The target is a DUF3291 domain-containing protein from Novosphingobium.

Target sequence: MATVSLTRLKLRRFWHLPAFLRHANASAEQLKNTPGFTGGYLAFNWKWTFWTVSCWQSREAMRAYRGSGAHAAAMKRLPGWCDEAAIATVEVEDLALPSPDEATRLMKAHGRLTRVDKPSRAQQTQECWPDGRVPRIGKRIVAG

Starting nanobody, numbered sequentially along the chain: EVQLVESGGGLVQAGGSLRLSCVASGITYSIFFRAWYRQPPGNERDWVATILNDATKYADSVKGRFTVSRDNAKNTLYLQMNSLEPEDTATYYCWDAVYDIWGQGTLVTVSS

A model of the two together, with the target as the first chain:
Amino acid sequence: MATVSLTRLKLRRFWHLPAFLRHANASAEQLKNTPGFTGGYLAFNWKWTFWTVSCWQSREAMRAYRGSGAHAAAMKRLPGWCDEAAIATVEVEDLALPSPDEATRLMKAHGRLTRVDKPSRAQQTQECWPDGRVPRIGKRIVAG
Amino acid sequence: EVQLVESGGGLVQAGGSLRLSCVASGITYSIFFRAWYRQPPGNERDWVATILNDATKYADSVKGRFTVSRDNAKNTLYLQMNSLEPEDTATYYCWDAVYDIWGQGTLVTVSS
Repeated sequence: MATVSLTRLKLRRFWHLPAFLRHANASAEQLKNTPGFTGGYLAFNWKWTFWTVSCWQSREAMRAYRGSGAHAAAMKRLPGWCDEAAIATVEVEDLALPSPDEATRLMKAHGRLTRVDKPSRAQQTQECWPDGRVPRIGKRIVAG
Repeated sequence: EVQLVESGGGLVQAGGSLRLSCVASGITYSIFFRAWYRQPPGNERDWVATILNDATKYADSVKGRFTVSRDNAKNTLYLQMNSLEPEDTATYYCWDAVYDIWGQGTLVTVSS
């Protein structure tokens, strides 16, 4: 069984962009070099909403990535940067990287909101993901 | 250390064209988020255009005349400036949002 990991984050203020982007870039570089990572992409829009989609040979490989390095450091900062945050982890039959539409459907079906310090109304009412979709603007992350 | 270097500025007649380059050194980007700003003589720095991967936005004053593009292999942002006017005279600066850094600027002078 392969594992798909999905993260949706929305920044609360535009001035968090430099710090957020530095951590996101460092996390992406860590991801490329993590054993068991098979491919992914970052997607974003002009509303400062960022999605990460990653595919893994196993859930164990994905957990090791999340719990270490630049990604673990960024996770500590996220509640201060974001007013919306959601994650999903889904077991799938094959390693095919989900399309934006498929990733959107997986988040709507399996996602859960995570804690942020100053949640938006949509986060408070759990409405931010049913209407959200993965943007078409993004970049593939290729396993190293 | 990450550095941005602008180039391609110079003197050009009104109605002419110029292409600016902004090259980043020493990094691999997963997110390409850069912008062009300009500072006319004696004035504040004004936003010109932004690129976020493949999506672009332009200030109203340059729409239809200026185009941003990028070359991923060279880690370079371009600003193609057409139908230049004397009001476009400024020092043009490149900003990278990921590292919150600016280049040194390149001067564009548009004569009548």

All structures, and every judgment of whether binding rose, fell or held, were computed rather than measured.

The first variant carried Y29A+T50I+K57V. The nanobody's Y29, in CDR1, had a backbone hydrogen bond to target K139, while T50 and K57, in CDR2, lay against target W46. Compared with the starting design, it produced looser predicted binding. No reliable pose emerged, and the three substitutions could not be told apart.

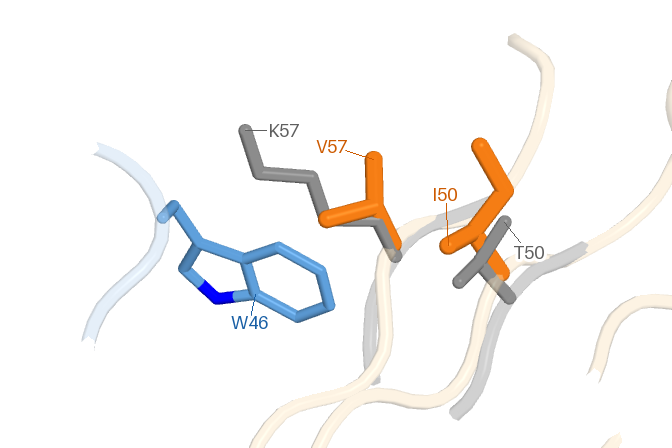
T50I and K57V beside target W46, overlaid on the earlier pose, with old side chains gray, new ones orange and target residues blue. Throughout, dashed lines are the polar contacts of just the one model drawn; some don't hold up in repeat predictions, and the text doesn't count them.

L52P replaced a CDR2 leucine resting on target F44 and W46. Once it was introduced, the nanobody became a weaker predicted binder, with no dependable placement. Proline probably covered those rings poorly and may have distorted the loop.

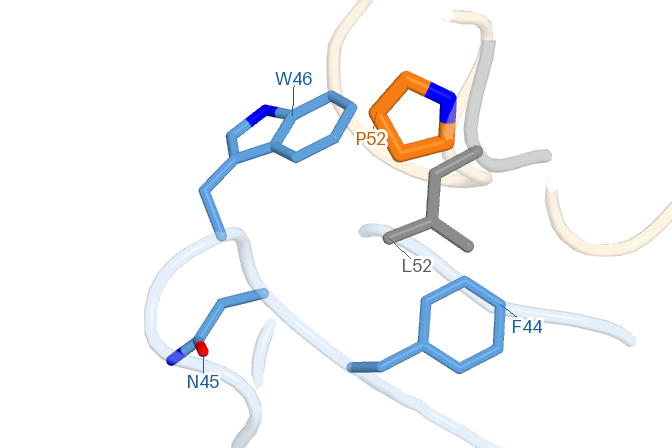
L52P overlaid on the earlier pose, with target F44, N45 and W46.

Y29K+K57R again changed residues touching target K139 and W46. What the pair did was reduce predicted binding. The pose was uncertain, though a lysine near target K139 might have been repelled.

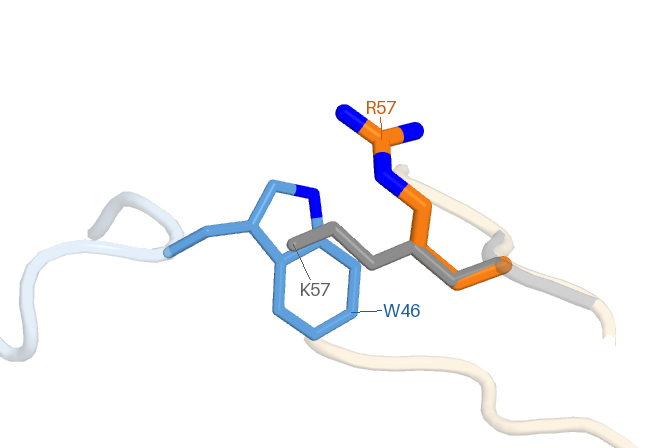
K57R overlaid on the earlier pose, with target W46.

S30I replaced a CDR1 serine that hydrogen-bonded to target E29 and, through its backbone, to target N25. Benchmarked against the starting design, this variant ranked far higher for predicted binding and became the best design so far. I30 kept the backbone bond and nestled against target A28, L42 and K139, while the nanobody's L52 gained target I137. Burying nonpolar surface was apparently worth more than the serine's bond to the glutamate.

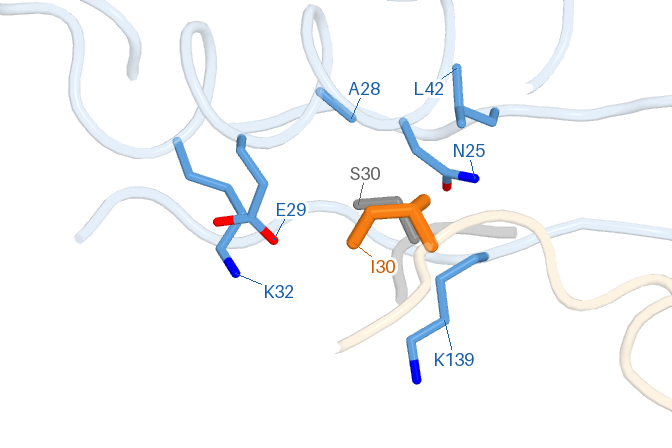
S30I among target N25, A28, E29, K32, L42 and K139.

Y99F removed the hydroxyl from a CDR3 tyrosine that only grazed target R22. Set against the best design so far, the variant was predicted to bind about equally and was not kept. F99 lay against R22, but the hydroxyl seemed to matter little either way.

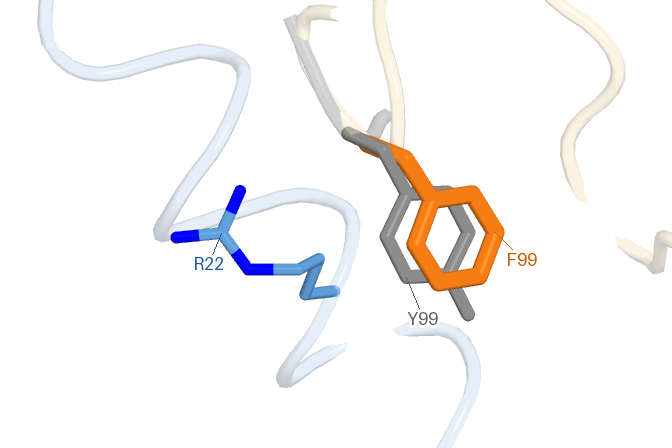
Y99F beside target R22.

I31Q changed a CDR1 isoleucine surrounded by target L21, L42, F44 and F50, its backbone bonded to target N25. The predicted effect on affinity was severely detrimental. No convincing pose remained, probably because a polar amide gives up its water for little return in such a greasy site.

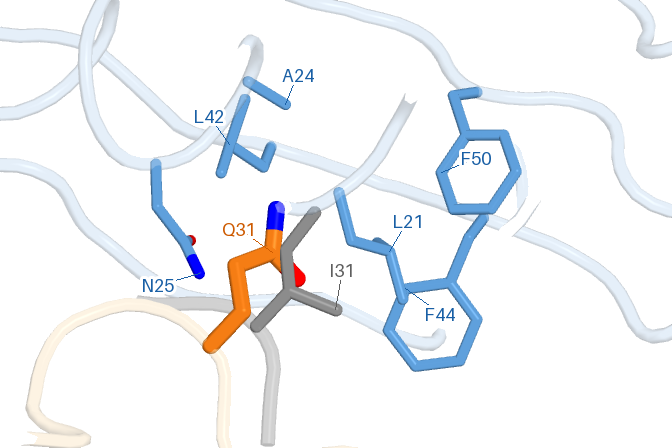
I31Q with target L21, A24, N25, L42, F44 and F50.

In Y29S+L52F+K57R, the outgoing tyrosine now just brushed target N25, the leucine touched target F44, W46 and I137, and the lysine lay on W46. The combination produced tighter predicted binding than the best design so far and replaced it. S29 still brushed N25, F52 met F44, and R57 stayed on W46. The nanobody's I30 gained target E29 and K32, and its I31 traded target F44 for A24, while its N53 lost F44 and a hydrogen bond to the target G138 backbone. Aromatic packing and arginine stacking on tryptophan may have helped, but no single substitution could be credited.

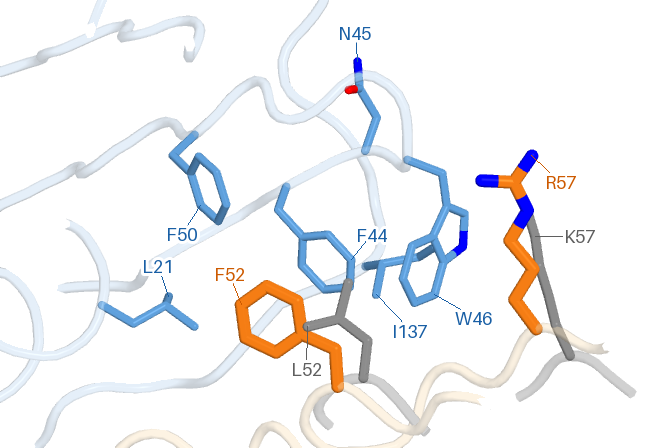
L52F and K57R with target L21, F44, W46, F50 and I137.

I31A+F52Y altered the isoleucine contacting target A24, N25 and L42 and the phenylalanine on target F44. With both introduced, the nanobody became a much weaker predicted binder, lacking a reliable pose. Alanine may have left a cavity, or the new hydroxyl may have suited the nonpolar surroundings poorly.

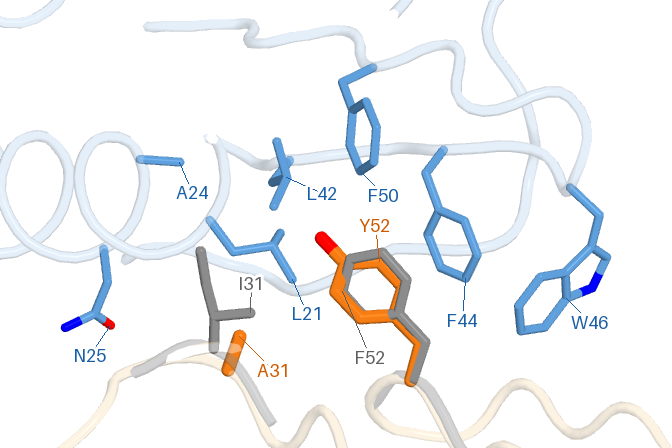
F52Y and I31A overlaid on the earlier pose, with target L21, A24, N25, L42, F44, W46 and F50.

S29A trimmed a serine that scarcely reached target N25. What it did was sharply reduce predicted binding, leaving no trustworthy pose. The contacts did not explain this. Since tyrosine had also served here, an effect on CDR1 shape was possible, but only a guess.

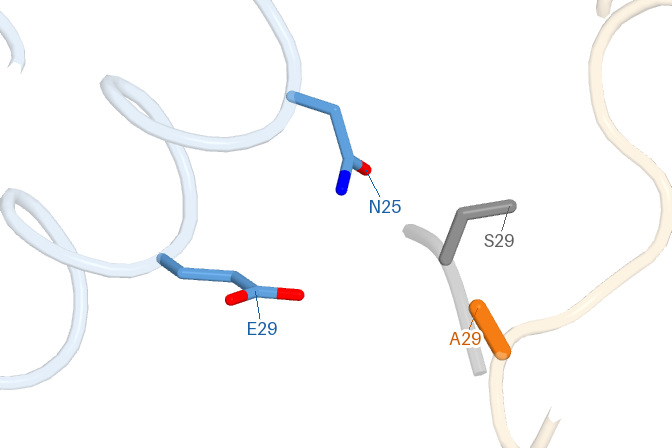
S29A overlaid on the earlier pose, with target N25 and E29.

S29A+F33H+T50D changed that serine along with CDR1's F33, seated on target L17, L21 and W48, and T50, on target W46. Benchmarked against the best design so far, it ranked far lower for predicted binding and could not be placed reliably. Both added substitutions brought polarity to hydrophobic contacts, but S29A alone could have accounted for the drop.

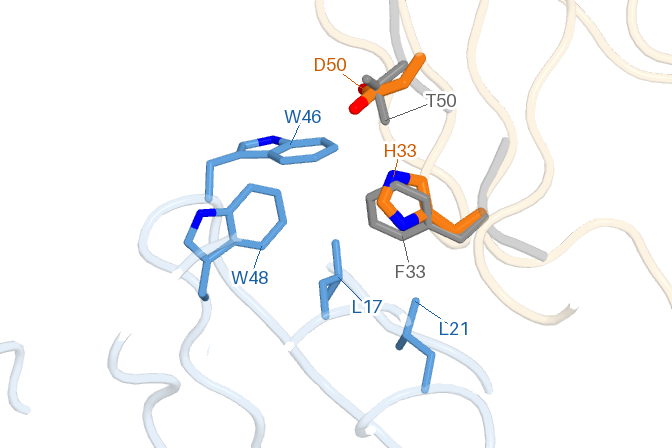
F33H and T50D overlaid on the earlier pose, with target L17, L21, W46 and W48.

F32Y+N53W changed a CDR1 phenylalanine without lasting target contact and a CDR2 asparagine touching target K139. Set against the best design so far, this variant was a much stronger predicted binder and took its place. Y32 made no lasting contact either, whereas W53 spread across target L42, F44, G138 and K139. The nanobody's I30, I31 and A55 let go of target K32, L42 and I137, respectively. The broad indole covering nonpolar surface was the likelier cause, although it was never tested without F32Y.

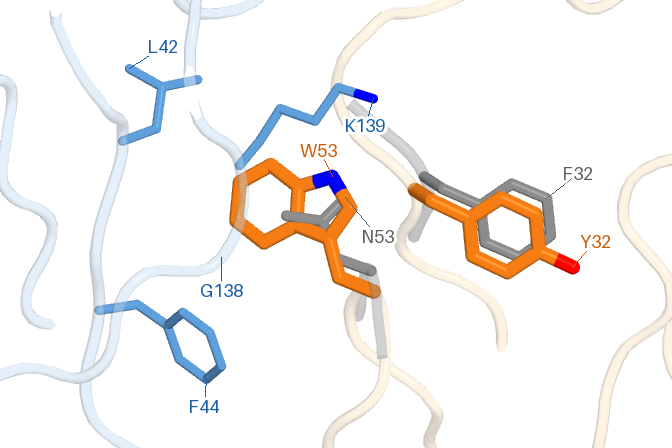
N53W and F32Y with target L42, F44, G138 and K139.

In T28S+I31F+F52Y, the CDR1 threonine had skimmed target E29, the isoleucine had touched target L21, A24 and N25, and the phenylalanine now lay on target F44, W46 and F50. The predicted effect on affinity was strongly detrimental. S28 skimmed N25 instead, F31 added L42 but lacked the backbone bond to N25, and Y52 kept only F44. The nanobody's S29 gained a hydrogen bond to N25 and its V98 reached target R22, but its I30 lost target E29 and its W95 lost target P18. The bulkier residues may have nudged the nanobody out of its seat.

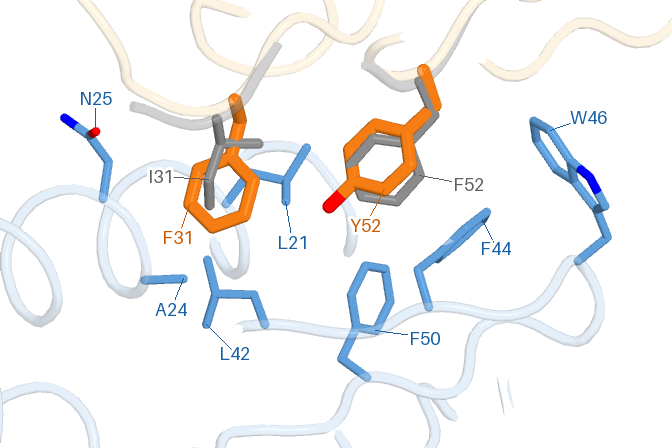
I31F and F52Y with target L21, A24, N25, L42, F44, W46 and F50.

I30D+W53N replaced the isoleucine on target A28 and E29 and the tryptophan spanning target L42, F44, G138 and K139. Compared with the best design so far, it produced far looser predicted binding. D30 kept the backbone bond to target N25 and formed a salt bridge with target K32, but sat near the like-charged E29. N53 reached only K139. The nanobody's I31 also lost target L21 and its bond to N25, and F52 lost target W46. The salt bridge apparently could not repay the repulsion and lost packing.

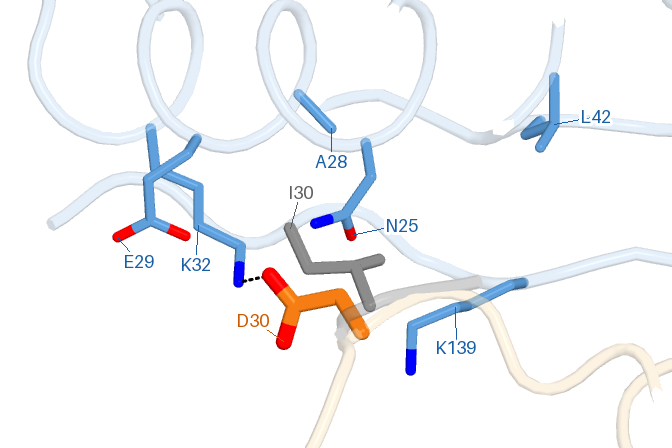
I30D among target N25, A28, E29, K32, L42 and K139.

I30W+R57F+V98E changed the same isoleucine, the arginine on target W46, and a CDR3 valine against target L21 and N25. Once these were introduced, the nanobody became a far weaker predicted binder with no credible pose. Crowding at position 30, or a charge beside target L21, could have been responsible.

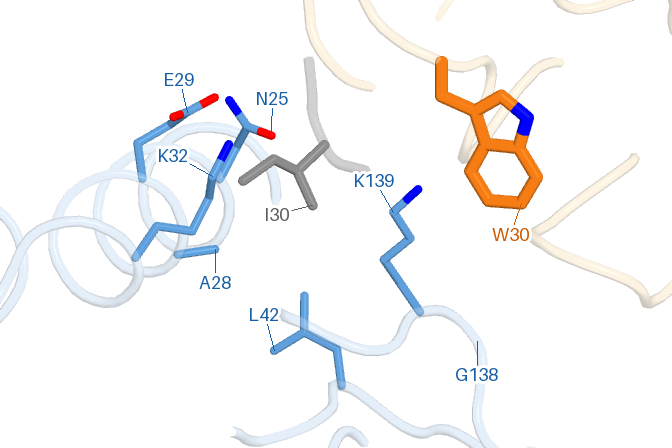
I30W overlaid on the earlier pose, with target N25, A28, E29, K32, L42, G138 and K139.

D54N+R57Q+D100T altered a CDR2 aspartate with no persistent target contact, the arginine on target W46, and a CDR3 aspartate against target P18. What the set did was reduce predicted binding. N54 grazed target I137, Q57 stayed on W46, and T100 hydrogen-bonded to target R22. The nanobody's A55 regained I137, while V98 lost target L21. That loss, or poorer stacking by glutamine, may have outweighed the new bond.

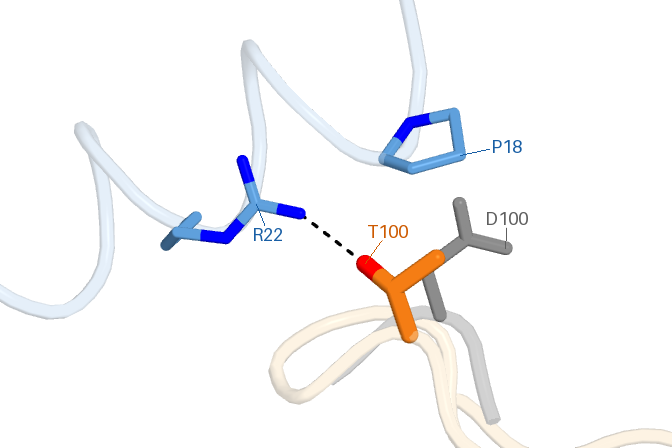
D100T with target P18 and R22.

V98F enlarged the valine touching target L21 and N25. Benchmarked against the best design so far, it ranked far lower for predicted binding. No dependable pose was found, suggesting too little room for a ring against this helix.

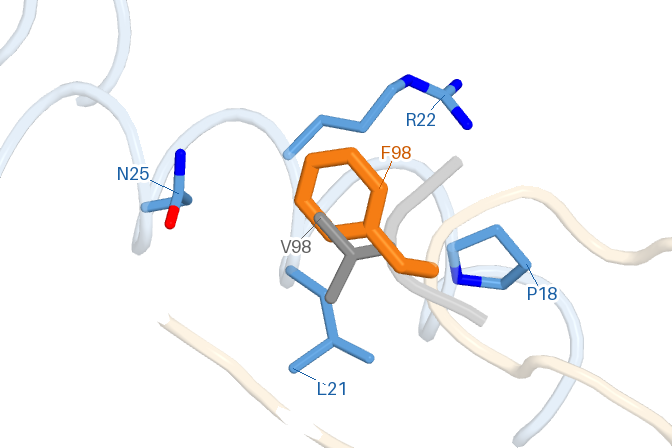
V98F with target P18, L21, R22 and N25.

I31K+F33K replaced the isoleucine on target L21, A24 and N25 and the phenylalanine on target L17, L21 and W48. Set against the best design so far, the variant was a much weaker predicted binder, without a settled pose. Burying two charges on this largely hydrophobic face was probably too costly.

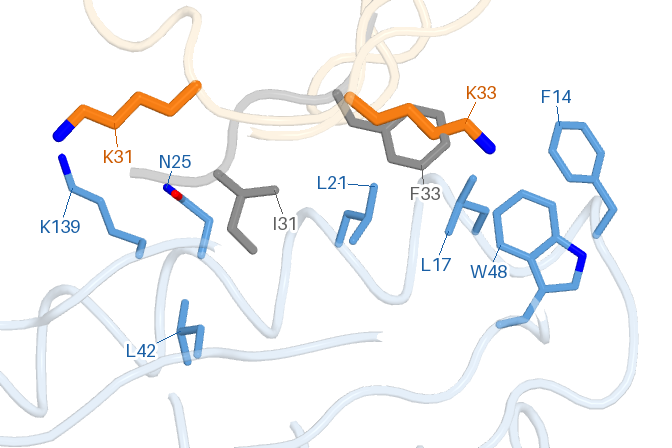
I31K and F33K overlaid on the earlier pose, with target F14, L17, L21, N25, L42 and W48.

F52Y+W95H changed the phenylalanine on target F44, W46 and F50 and a CDR3 tryptophan on target F14 and P18. The predicted effect on affinity was heavily detrimental, and the pose was uncertain. Histidine probably covered less nonpolar surface, though F52Y, never tried alone, may have contributed.

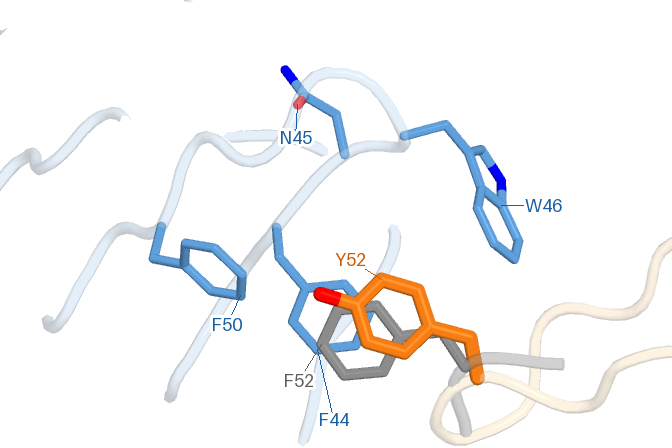
F52Y with target F44, N45, W46 and F50.

The best design overall carried Y29S+S30I+F32Y+L52F+N53W+K57R. It was predicted to bind far better than the start, with a confidently modelled interface.

Final sequence: EVQLVESGGGLVQAGGSLRLSCVASGITSIIYFRAWYRQPPGNERDWVATIFWDATRYADSVKGRFTVSRDNAKNTLYLQMNSLEPEDTATYYCWDAVYDIWGQGTLVTVSS

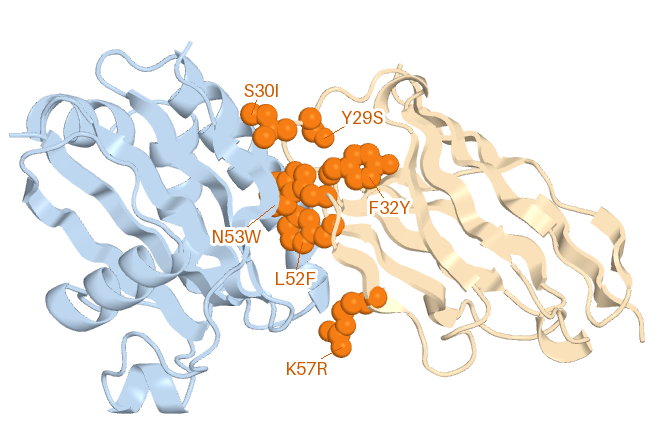
The final complex, with the target pale blue, the nanobody pale orange and side chains that differ from the start as orange spheres.

For this target, the predictions favor well-fitted hydrophobic side chains. Along the target helix, they favor the nanobody's I30 and I31, both backbone-bonded to target N25, with F33 on target L17, L21 and W48, W95 on target F14 and P18, and a compact V98 against target L21. In CDR2, they favor F52 on target F44, W46 and F50, a broad W53 reaching from target L42 to K139, and T50 and R57 on target W46. Nanobody position 99 accepted either tyrosine or phenylalanine, whereas position 29 preferred serine to alanine despite hardly touching the target.

The predictions argue most directly against glutamine at nanobody position 31, proline at 52, alanine at 29 and phenylalanine at 98. On the weaker evidence of combined substitutions, they also disfavor tyrosine at 52, resizing I30 or I31, and charges at 30, 31, 33, 50 or 98. New hydrogen bonds and salt bridges did not rescue variants that gave up nonpolar packing.